Scientist: The surface this 85-residue minibinder covers is formed by helices and neighbouring loops of a DNA-deoxyinosine glycosylase from the Terrabacteria group, possibly one domain of the protein.

Target: MKGAETIVVHNIPPVFDSNSETLILGSIPSPKSRKEGFFYAHPQNRLWRILAEVFEEEVPVTIEQKKTFLFKNRIAMWDVLASCDIEGSADNTIKNAVANDFSIIFNTANIRQVFTTGNTAAYYYKKLTGNESVRLPSPSPLNCAVSFEKLVSEYMVLLHLS

Starting binder: GLLEDIMATLRELRRTLLGHRELRREAAAIGGEANMSPAAKAELARLAEQARLLIQRLDVLEKEERRQAGLNPDDADANRDNDNQ

Backbone model:
């Protein structure tokens, strides 16, 4: 029998509108993000703090504050995978990966650049869509070798388009 | 030290890019960059050039940081490849 894990189905709708200029994609939401119903919800995930520093704003806390932050800064957000099989949180066990349908975003907004948050997202975006992305280092606490300051430095590229 | 120089450069780059973005938003509000005053157009160009120079400076400083850490100074990805969401 394959491990204790089965199909993970992405349950968080994309955040975007016609003003979105960039798209940020993770691979698939963590269990905490799936439970809370929004992206990067783990208390130790650094994404919202990184974005607040890059855009010189207060760190958004509630889901509505996070959506407002994204709209203000013309950022669309989703993940690459609509579903996959995975054992625990081990990305190297991903099987049967199915991409989200990004046409709903690309048909609504003029996205100038797609960014992926980490190696797994970048790999599956290229594999499943054939398109390139600008890979950003993962904001996950599991990426402990990369300091907060280095993450902010790398994420400054978001300002080049917004 | 080197970390202080990197952080100062990042703060200046952030300020420069945010200023550039604000001017572009103001231009959009009046129908585009063609409608900007000559002074505003010159400021937009100045901020773009300043950002370019700051990005170059940051690249130099970060190469030196990798050299001091015993990494390949030309490999910008040396400590990037560990991820999960």
């Amino acid at each position: 029998m394959k491990g204790a894990e089965t199909i993970v189905v992405h349950n968080i709708p994309p955040v975007f509108d016609s003003n979105s200029e960039t798209l940020i994609l993770g691979s698939i939401p963590s269990p905490k993000s799936r439970k809370e119903g929004f992206f990067y919800a783990h208390p130790q995930n650094r994404l919202w703090r990184i974005l607040a520093e890059v855009f010189e704003e207060e760190v958004p806390v509630t889901i509505e504050q996070k959506k407002t932050f994204l709209f203000k800064n013309r950022i669309a957000m989703w993940d690459v995978l609509a579903s996959c099989d995975i054992e625990g949180s081990a990305d190297n066990t991903i099987k049967n990966a199915v991409a989200n349908d990004f046409s709903i975003i690309f048909n609504t907004a003029n996205i100038r650049q797609v960014f992926t948050t980490g190696n797994t997202a970048a790999y599956y975006y290229k594999k499943l869509t054939g398109n390139e992305s600008v890979r950003l280092p993962s904001p996950s606490p599991l990426n402990c070798a990369v300091s907060f300051e280095k993450l902010v430095s790398e994420y400054m590229v978001l300002l080049h388009l917004s | 030290g080197l970390l202080e120089d990197i952080m100062a450069t990042l703060r200046e780059l952030r300020r420069t890019l945010l200023g550039h973005r604000e001017l572009r938003r103001e231009a959009a509000a009046i129908g585009g960059e063609a409608n900007m005053s000559p002074a505003a157009k010159a400021e937009l160009a100045r901020l773009a050039e300043q950002a370019r120079l700051l990005i170059q400076r940051l690249d130099v400083l970060e190469k030196e940081e990798r050299r001091q850490a015993g990494l390949n100074p030309d490999d910008a990805d040396a400590n990037r490849d560990n991820d999960n969401q």

How do the two meet?

Colleague: All structures and outcomes here are computed predictions, not measurements. The binder's first helix lies against target E53, S153, M156 and L159. Its second helix meets target K150 and S153, and its tail loop reaches target R135 and S138. Each step is compared with the incumbent, the best design so far.

Scientist: In the binder's tail, D83 contacts target G118 and S138, hydrogen-bonds to the T120 backbone and sits near the similarly charged D91. Does D83T increase binding, decrease it or leave it unchanged?

Colleague: Predicted binding is about unchanged, so the start remains the incumbent. Threonine finds no lasting contact, and binder D77 loses its salt bridge to target R135. Relief from charge repulsion may offset those losses.

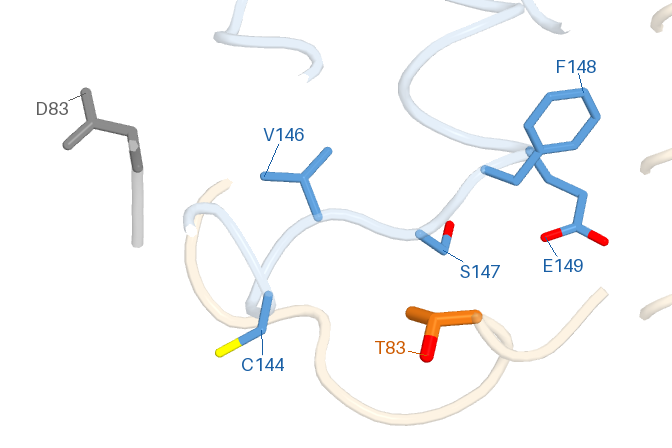
D83T near target V146, S147 and F148, with the old binder laid onto the new pose, the old side chain gray, the new one orange and target residues blue. Only one of the repeated predictions is pictured each time, with dashes for its possible hydrogen bonds; some don't hold up in repeat predictions, and the text doesn't count them.

Scientist: Tail residue R80 forms a salt bridge with target E154 and hydrogen-bonds to the backbone of target R135, close to its positive charge. Tell me plainly whether R80M helps or harms.

Colleague: Neither, really, in the prediction, and it isn't kept. Methionine rests against target P137 and E154, while binder D81 loses a backbone hydrogen bond to target N119. Less repulsion and new packing may balance the lost polar contacts.

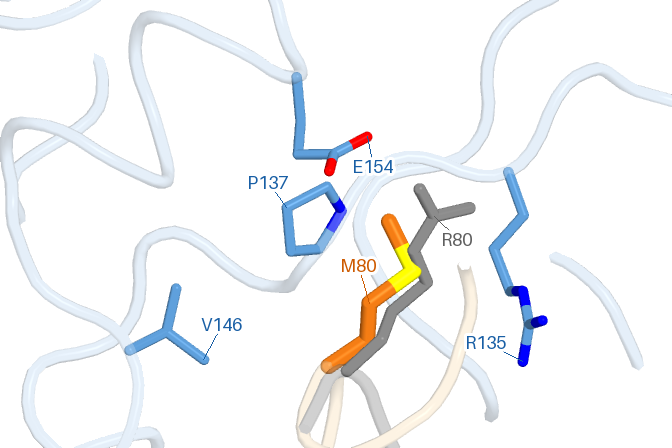
R80M with target R135, P137, V146 and E154.

Scientist: I55, on the binder's second helix, only grazes target H160. I only have budget for substitutions that improve binding. Does I55Y qualify?

Colleague: It qualifies; predicted binding rises greatly, and this becomes the incumbent. Tyrosine lies against target H160 and hydrogen-bonds to it. Binder L10 gains contact with target V152, and binder L13 and L17 with target M156, although the tail loses salt bridges. The longer, hydroxyl-tipped ring probably spans a gap isoleucine cannot, helping seat the first helix too.

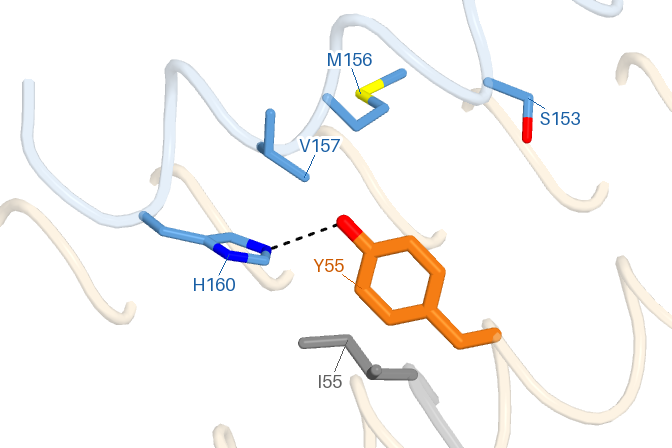
I55Y with target S153, M156, V157 and H160.

Scientist: On the binder's first helix, R14 forms salt bridges with target E53 and E56, hydrogen-bonds to the E53 backbone and contacts V54 and M156. Should R14D be avoided?

Colleague: Yes, predicted binding drops sharply. The variant cannot be placed reliably, so its contacts are unknown. A short, negative side chain would presumably forfeit the salt bridges and repel the target's glutamates.

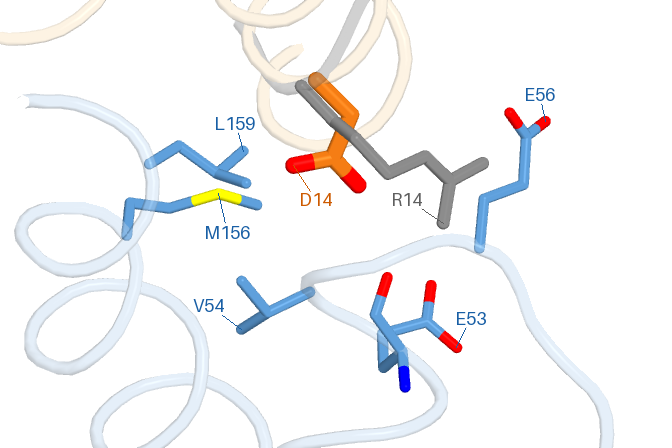
R14D laid onto the earlier design's pose, with target E53, V54, E56 and M156.

Scientist: L10, on the same helix, nestles against target V152, S153 and M156. With L10M, does the binder become less sticky?

Colleague: Yes, it is predicted to be far less sticky. Methionine keeps target V152 and S153 but loses M156. Binder L3 also leaves target E149, and binder D81 leaves target S138. A flexible, unbranched chain may fill this patch less snugly than leucine.

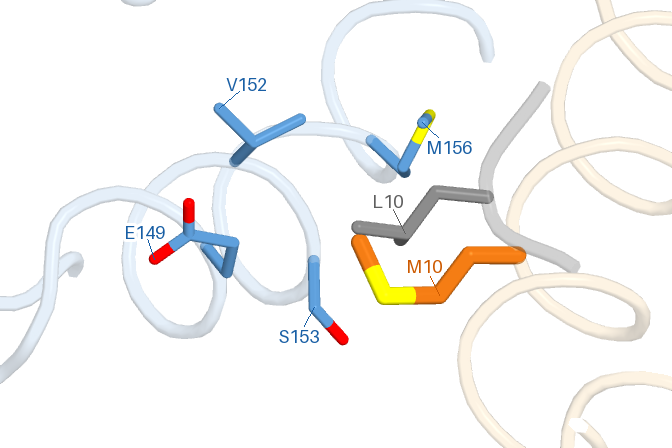
L10M with target E149, V152, S153 and M156.

Scientist: Starting again from that leucine and its contacts, how would you classify the effect of L10V?

Colleague: Predicted binding is greatly decreased, so leucine stays. Valine only skims target V152, S153 and M156, and binder L13 loses M156 too, despite new contacts farther along the helix. Valine is hydrophobic but probably too short.

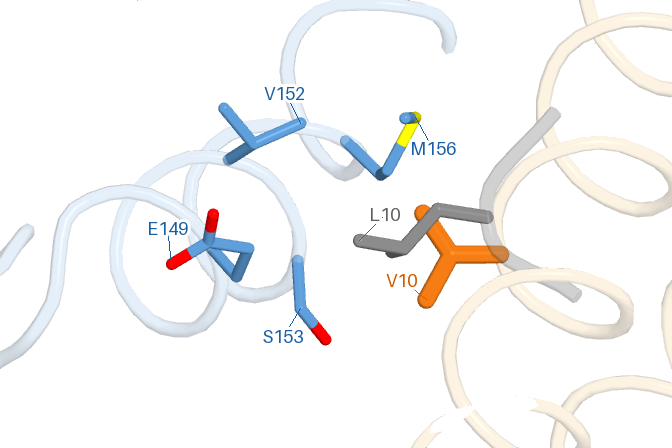
L10V with target E149, V152, S153 and M156.

Scientist: E62, on the binder's second helix, makes a salt bridge with target K150 and a hydrogen bond to target S153. Does E62R help or harm?

Colleague: It harms modelled binding severely. Arginine lies against target E149 and K150 but makes neither of those bonds, and binder L10 loses target V152 and M156. A long, positive side chain beside a lysine may unsettle the neighbouring packing.

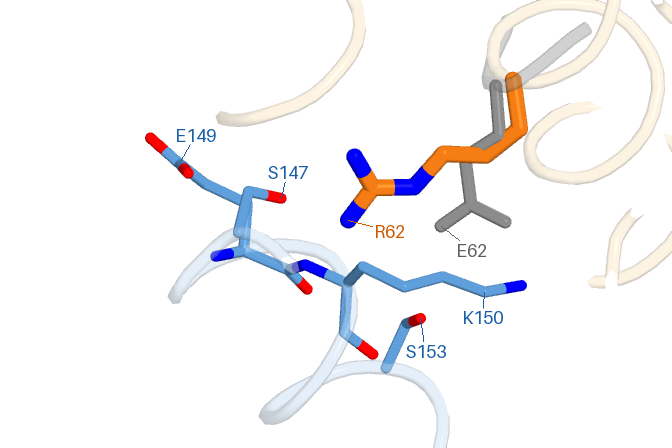
E62R with target S147, E149, K150 and S153.

Scientist: R11, on the binder's first helix, just brushes target E53. Does R11A earn a place in my budget?

Colleague: It doesn't; predicted binding falls steeply. Alanine has no persistent target contact, and so small a change doesn't explain the size of the loss. Longer-range attraction between arginine and the acidic patch is one possibility.

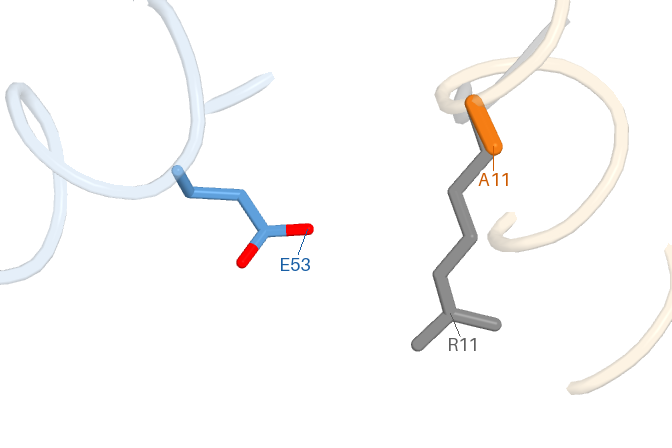
R11A with target E53.

Scientist: Farther along that helix, R21 rests against target S162. Should I steer clear of R21Q?

Colleague: Not necessarily; it's predicted to be neutral, and the incumbent stands. Glutamine hydrogen-bonds to the backbone of target L159, while binder D81 loses its contacts with target S138 and N143. The changes may cancel.

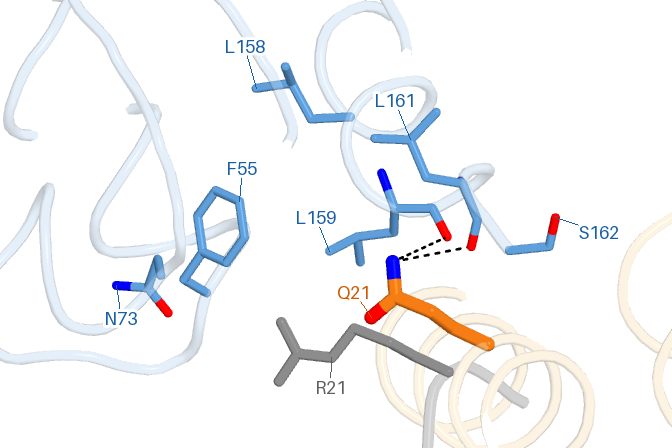
R21Q with target F55, L159, L161 and S162.

Scientist: Back to binder E62, still paired with target K150 and S153. Does E62H make the binder less sticky?

Colleague: No, it is predicted to be stickier, and H62 joins Y55 in the incumbent. Histidine fits against target E149, K150 and S153 and keeps the S153 hydrogen bond. Binder E65 gains a hydrogen bond to target S147, though binder D81 loses contacts. The salt bridge thus seems dispensable. Histidine likely succeeds by adding packing while preserving the hydrogen bond that arginine loses.

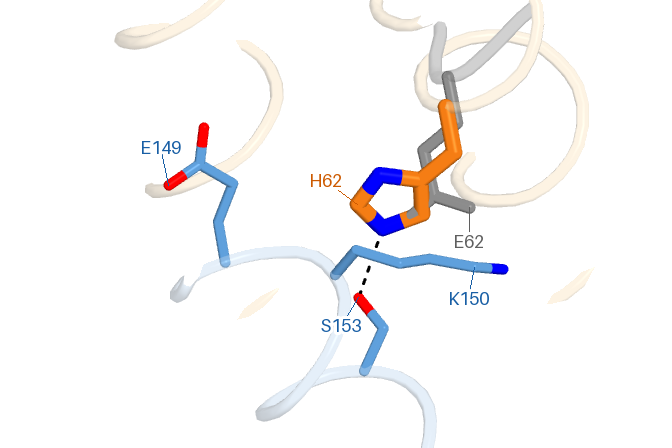
E62H with target E149, K150 and S153.

Scientist: Q85, at the tip of the binder's tail, lightly touches target S30. Is binding increased, decreased or unchanged with Q85H?

Colleague: Essentially unchanged, as computed, so it isn't adopted. Histidine contacts target P29, and its backbone hydrogen-bonds to target S30 and S33. Pinning down a mobile chain end may cost as much as those contacts return.

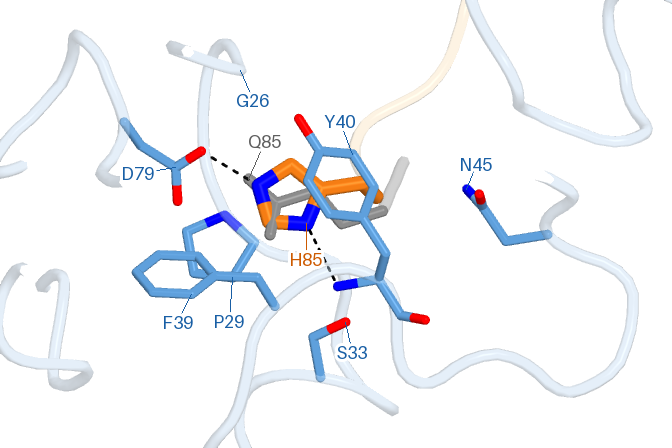
Q85H with target P29, S33, F39 and Y40.

Scientist: Binder D83 now makes only glancing contact with target Y40, T117, S138 and P139. Plainly, does D83N help or harm?

Colleague: Neither, by the prediction, and aspartate stays. Asparagine settles against target D91, perhaps more easily without a negative charge. As with threonine, removing that charge brings no clear benefit.

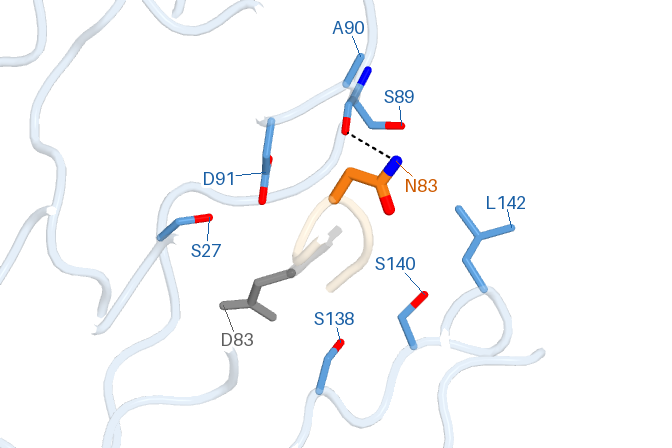
D83N with target S89, D91, S138 and S140.

Scientist: Binder R80 now just grazes target L142 and N143. If I pay only for improvements, does R80V qualify?

Colleague: It doesn't; expected binding is flat. Valine hardly reaches target L142, and binder R66 gains a hydrogen bond to the backbone of target A145. With methionine also neutral, this tail position probably contributes little.

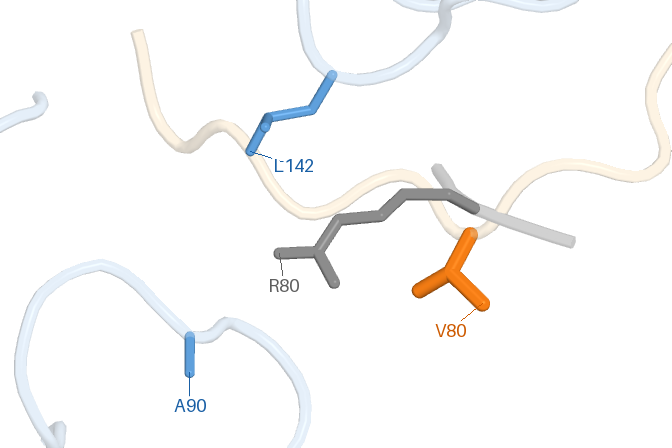
R80V with target A90 and L142.

Scientist: D75, also in the binder's tail, has no stable partner on the target. Should D75Q be avoided?

Colleague: Not necessarily; this step is modelled as neutral and isn't carried forward. Glutamine finds no partner either, which is probably why the change matters so little.

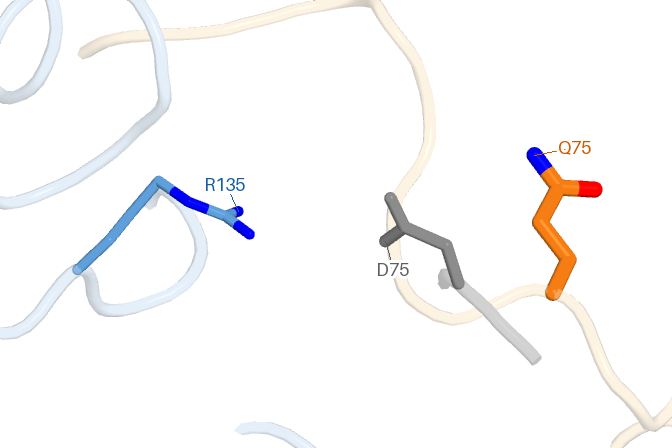
D75Q with target R135.

Scientist: A28, on the binder's first helix, makes no lasting target contact. Is the binder less sticky with A28E?

Colleague: No, predicted binding is stronger, and E28 enters the incumbent. Glutamate forms a salt bridge with target R112. Binder R14 adds contacts with target V54 and L159, and binder R25 with target L161, while binder R24 loses hydrogen bonds to the target backbone. An acid likely suits this spot because target R112 otherwise faces the binder's own arginines.

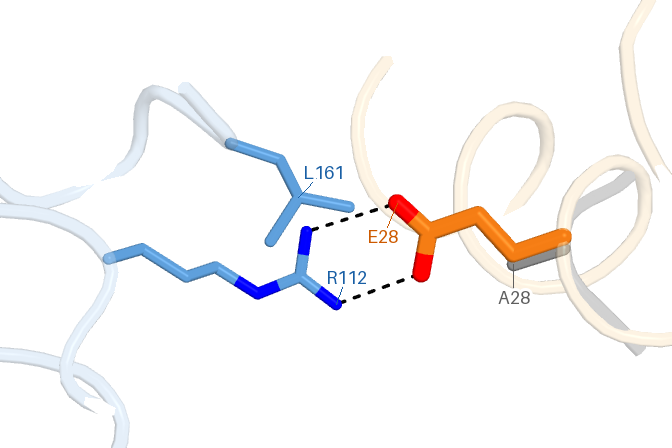
A28E with target R112 and L161, the old binder laid onto the new pose.

Scientist: Binder L10 still sits against target V152, S153 and M156. Classify the effect of L10F.

Colleague: Predicted binding is about unchanged, so leucine is retained. Phenylalanine keeps those partners and adds target E149, but binder R14 loses target M156 and binder L18 loses target L159. Unlike methionine and valine, it stays firmly against M156, which may explain why it is tolerated.

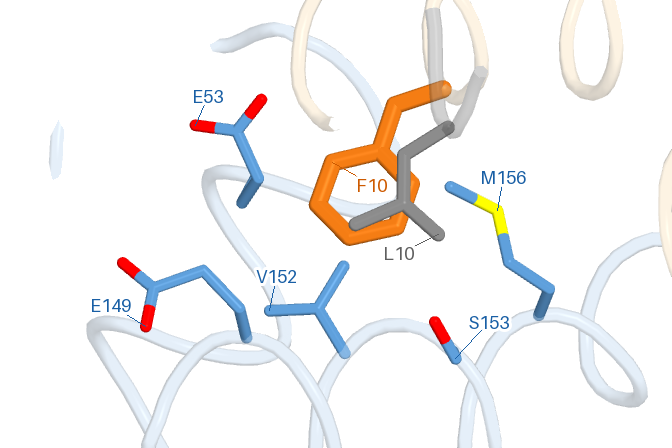
L10F with target E149, V152, S153 and M156.

Scientist: Binder R14 now has salt bridges to target E53 and E56, hydrogen bonds to the E53 and V54 backbones, and contact with M156 and L159. Does R14H help or harm?

Colleague: It harms predicted binding greatly. Histidine keeps the hydrogen bond to target V54 and contact with M156, but the salt bridges vanish. The binder shifts, and its L3 and I6 leave target E149. Together with aspartate, this suggests the site needs both reach and positive charge.

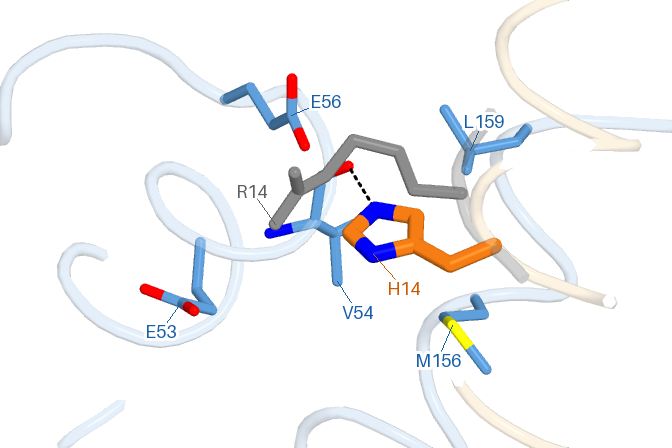
R14H with target E53, V54, E56 and M156.

Scientist: Which design comes out best overall?

Colleague: The one carrying I55Y, E62H and A28E. It is predicted to bind far better than the start, with a confidently modelled interface.

Final binder: GLLEDIMATLRELRRTLLGHRELRREAEAIGGEANMSPAAKAELARLAEQARLLYQRLDVLHKEERRQAGLNPDDADANRDNDNQ

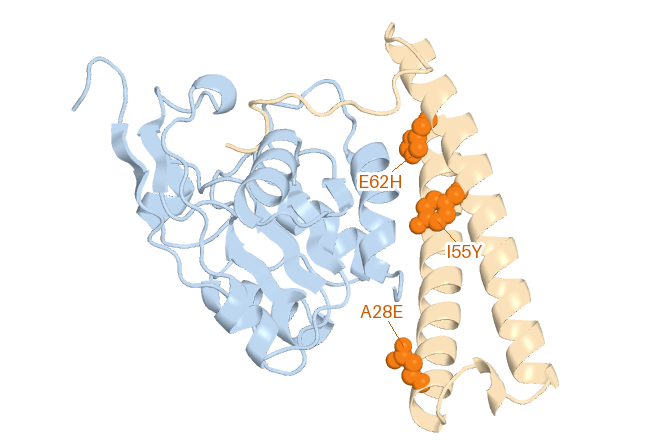
The whole final complex, with the target pale blue, the binder pale orange and side chains that differ from the start as orange spheres.

Scientist: So what does this target want from a binder?

Colleague: The predictions favor an interface carried by the binder's helices. On the first, L10, L13 and L17 gather around target M156, and position 10 suits leucine or phenylalanine. Binder position 14 calls for arginine facing target E53 and E56, and binder R11 is worth keeping, though the reason is unclear. Glutamate at binder position 28 complements target R112. On the second helix, they favor rings that both pack and hydrogen-bond: tyrosine at 55 against target H160, and histidine at 62 against target S153.

They disfavor methionine or valine at binder position 10, alanine at 11, aspartate or histidine at 14, and arginine at 62. The tail substitutions at 75, 80, 83 and 85 leave predicted binding about level, even when they add contacts.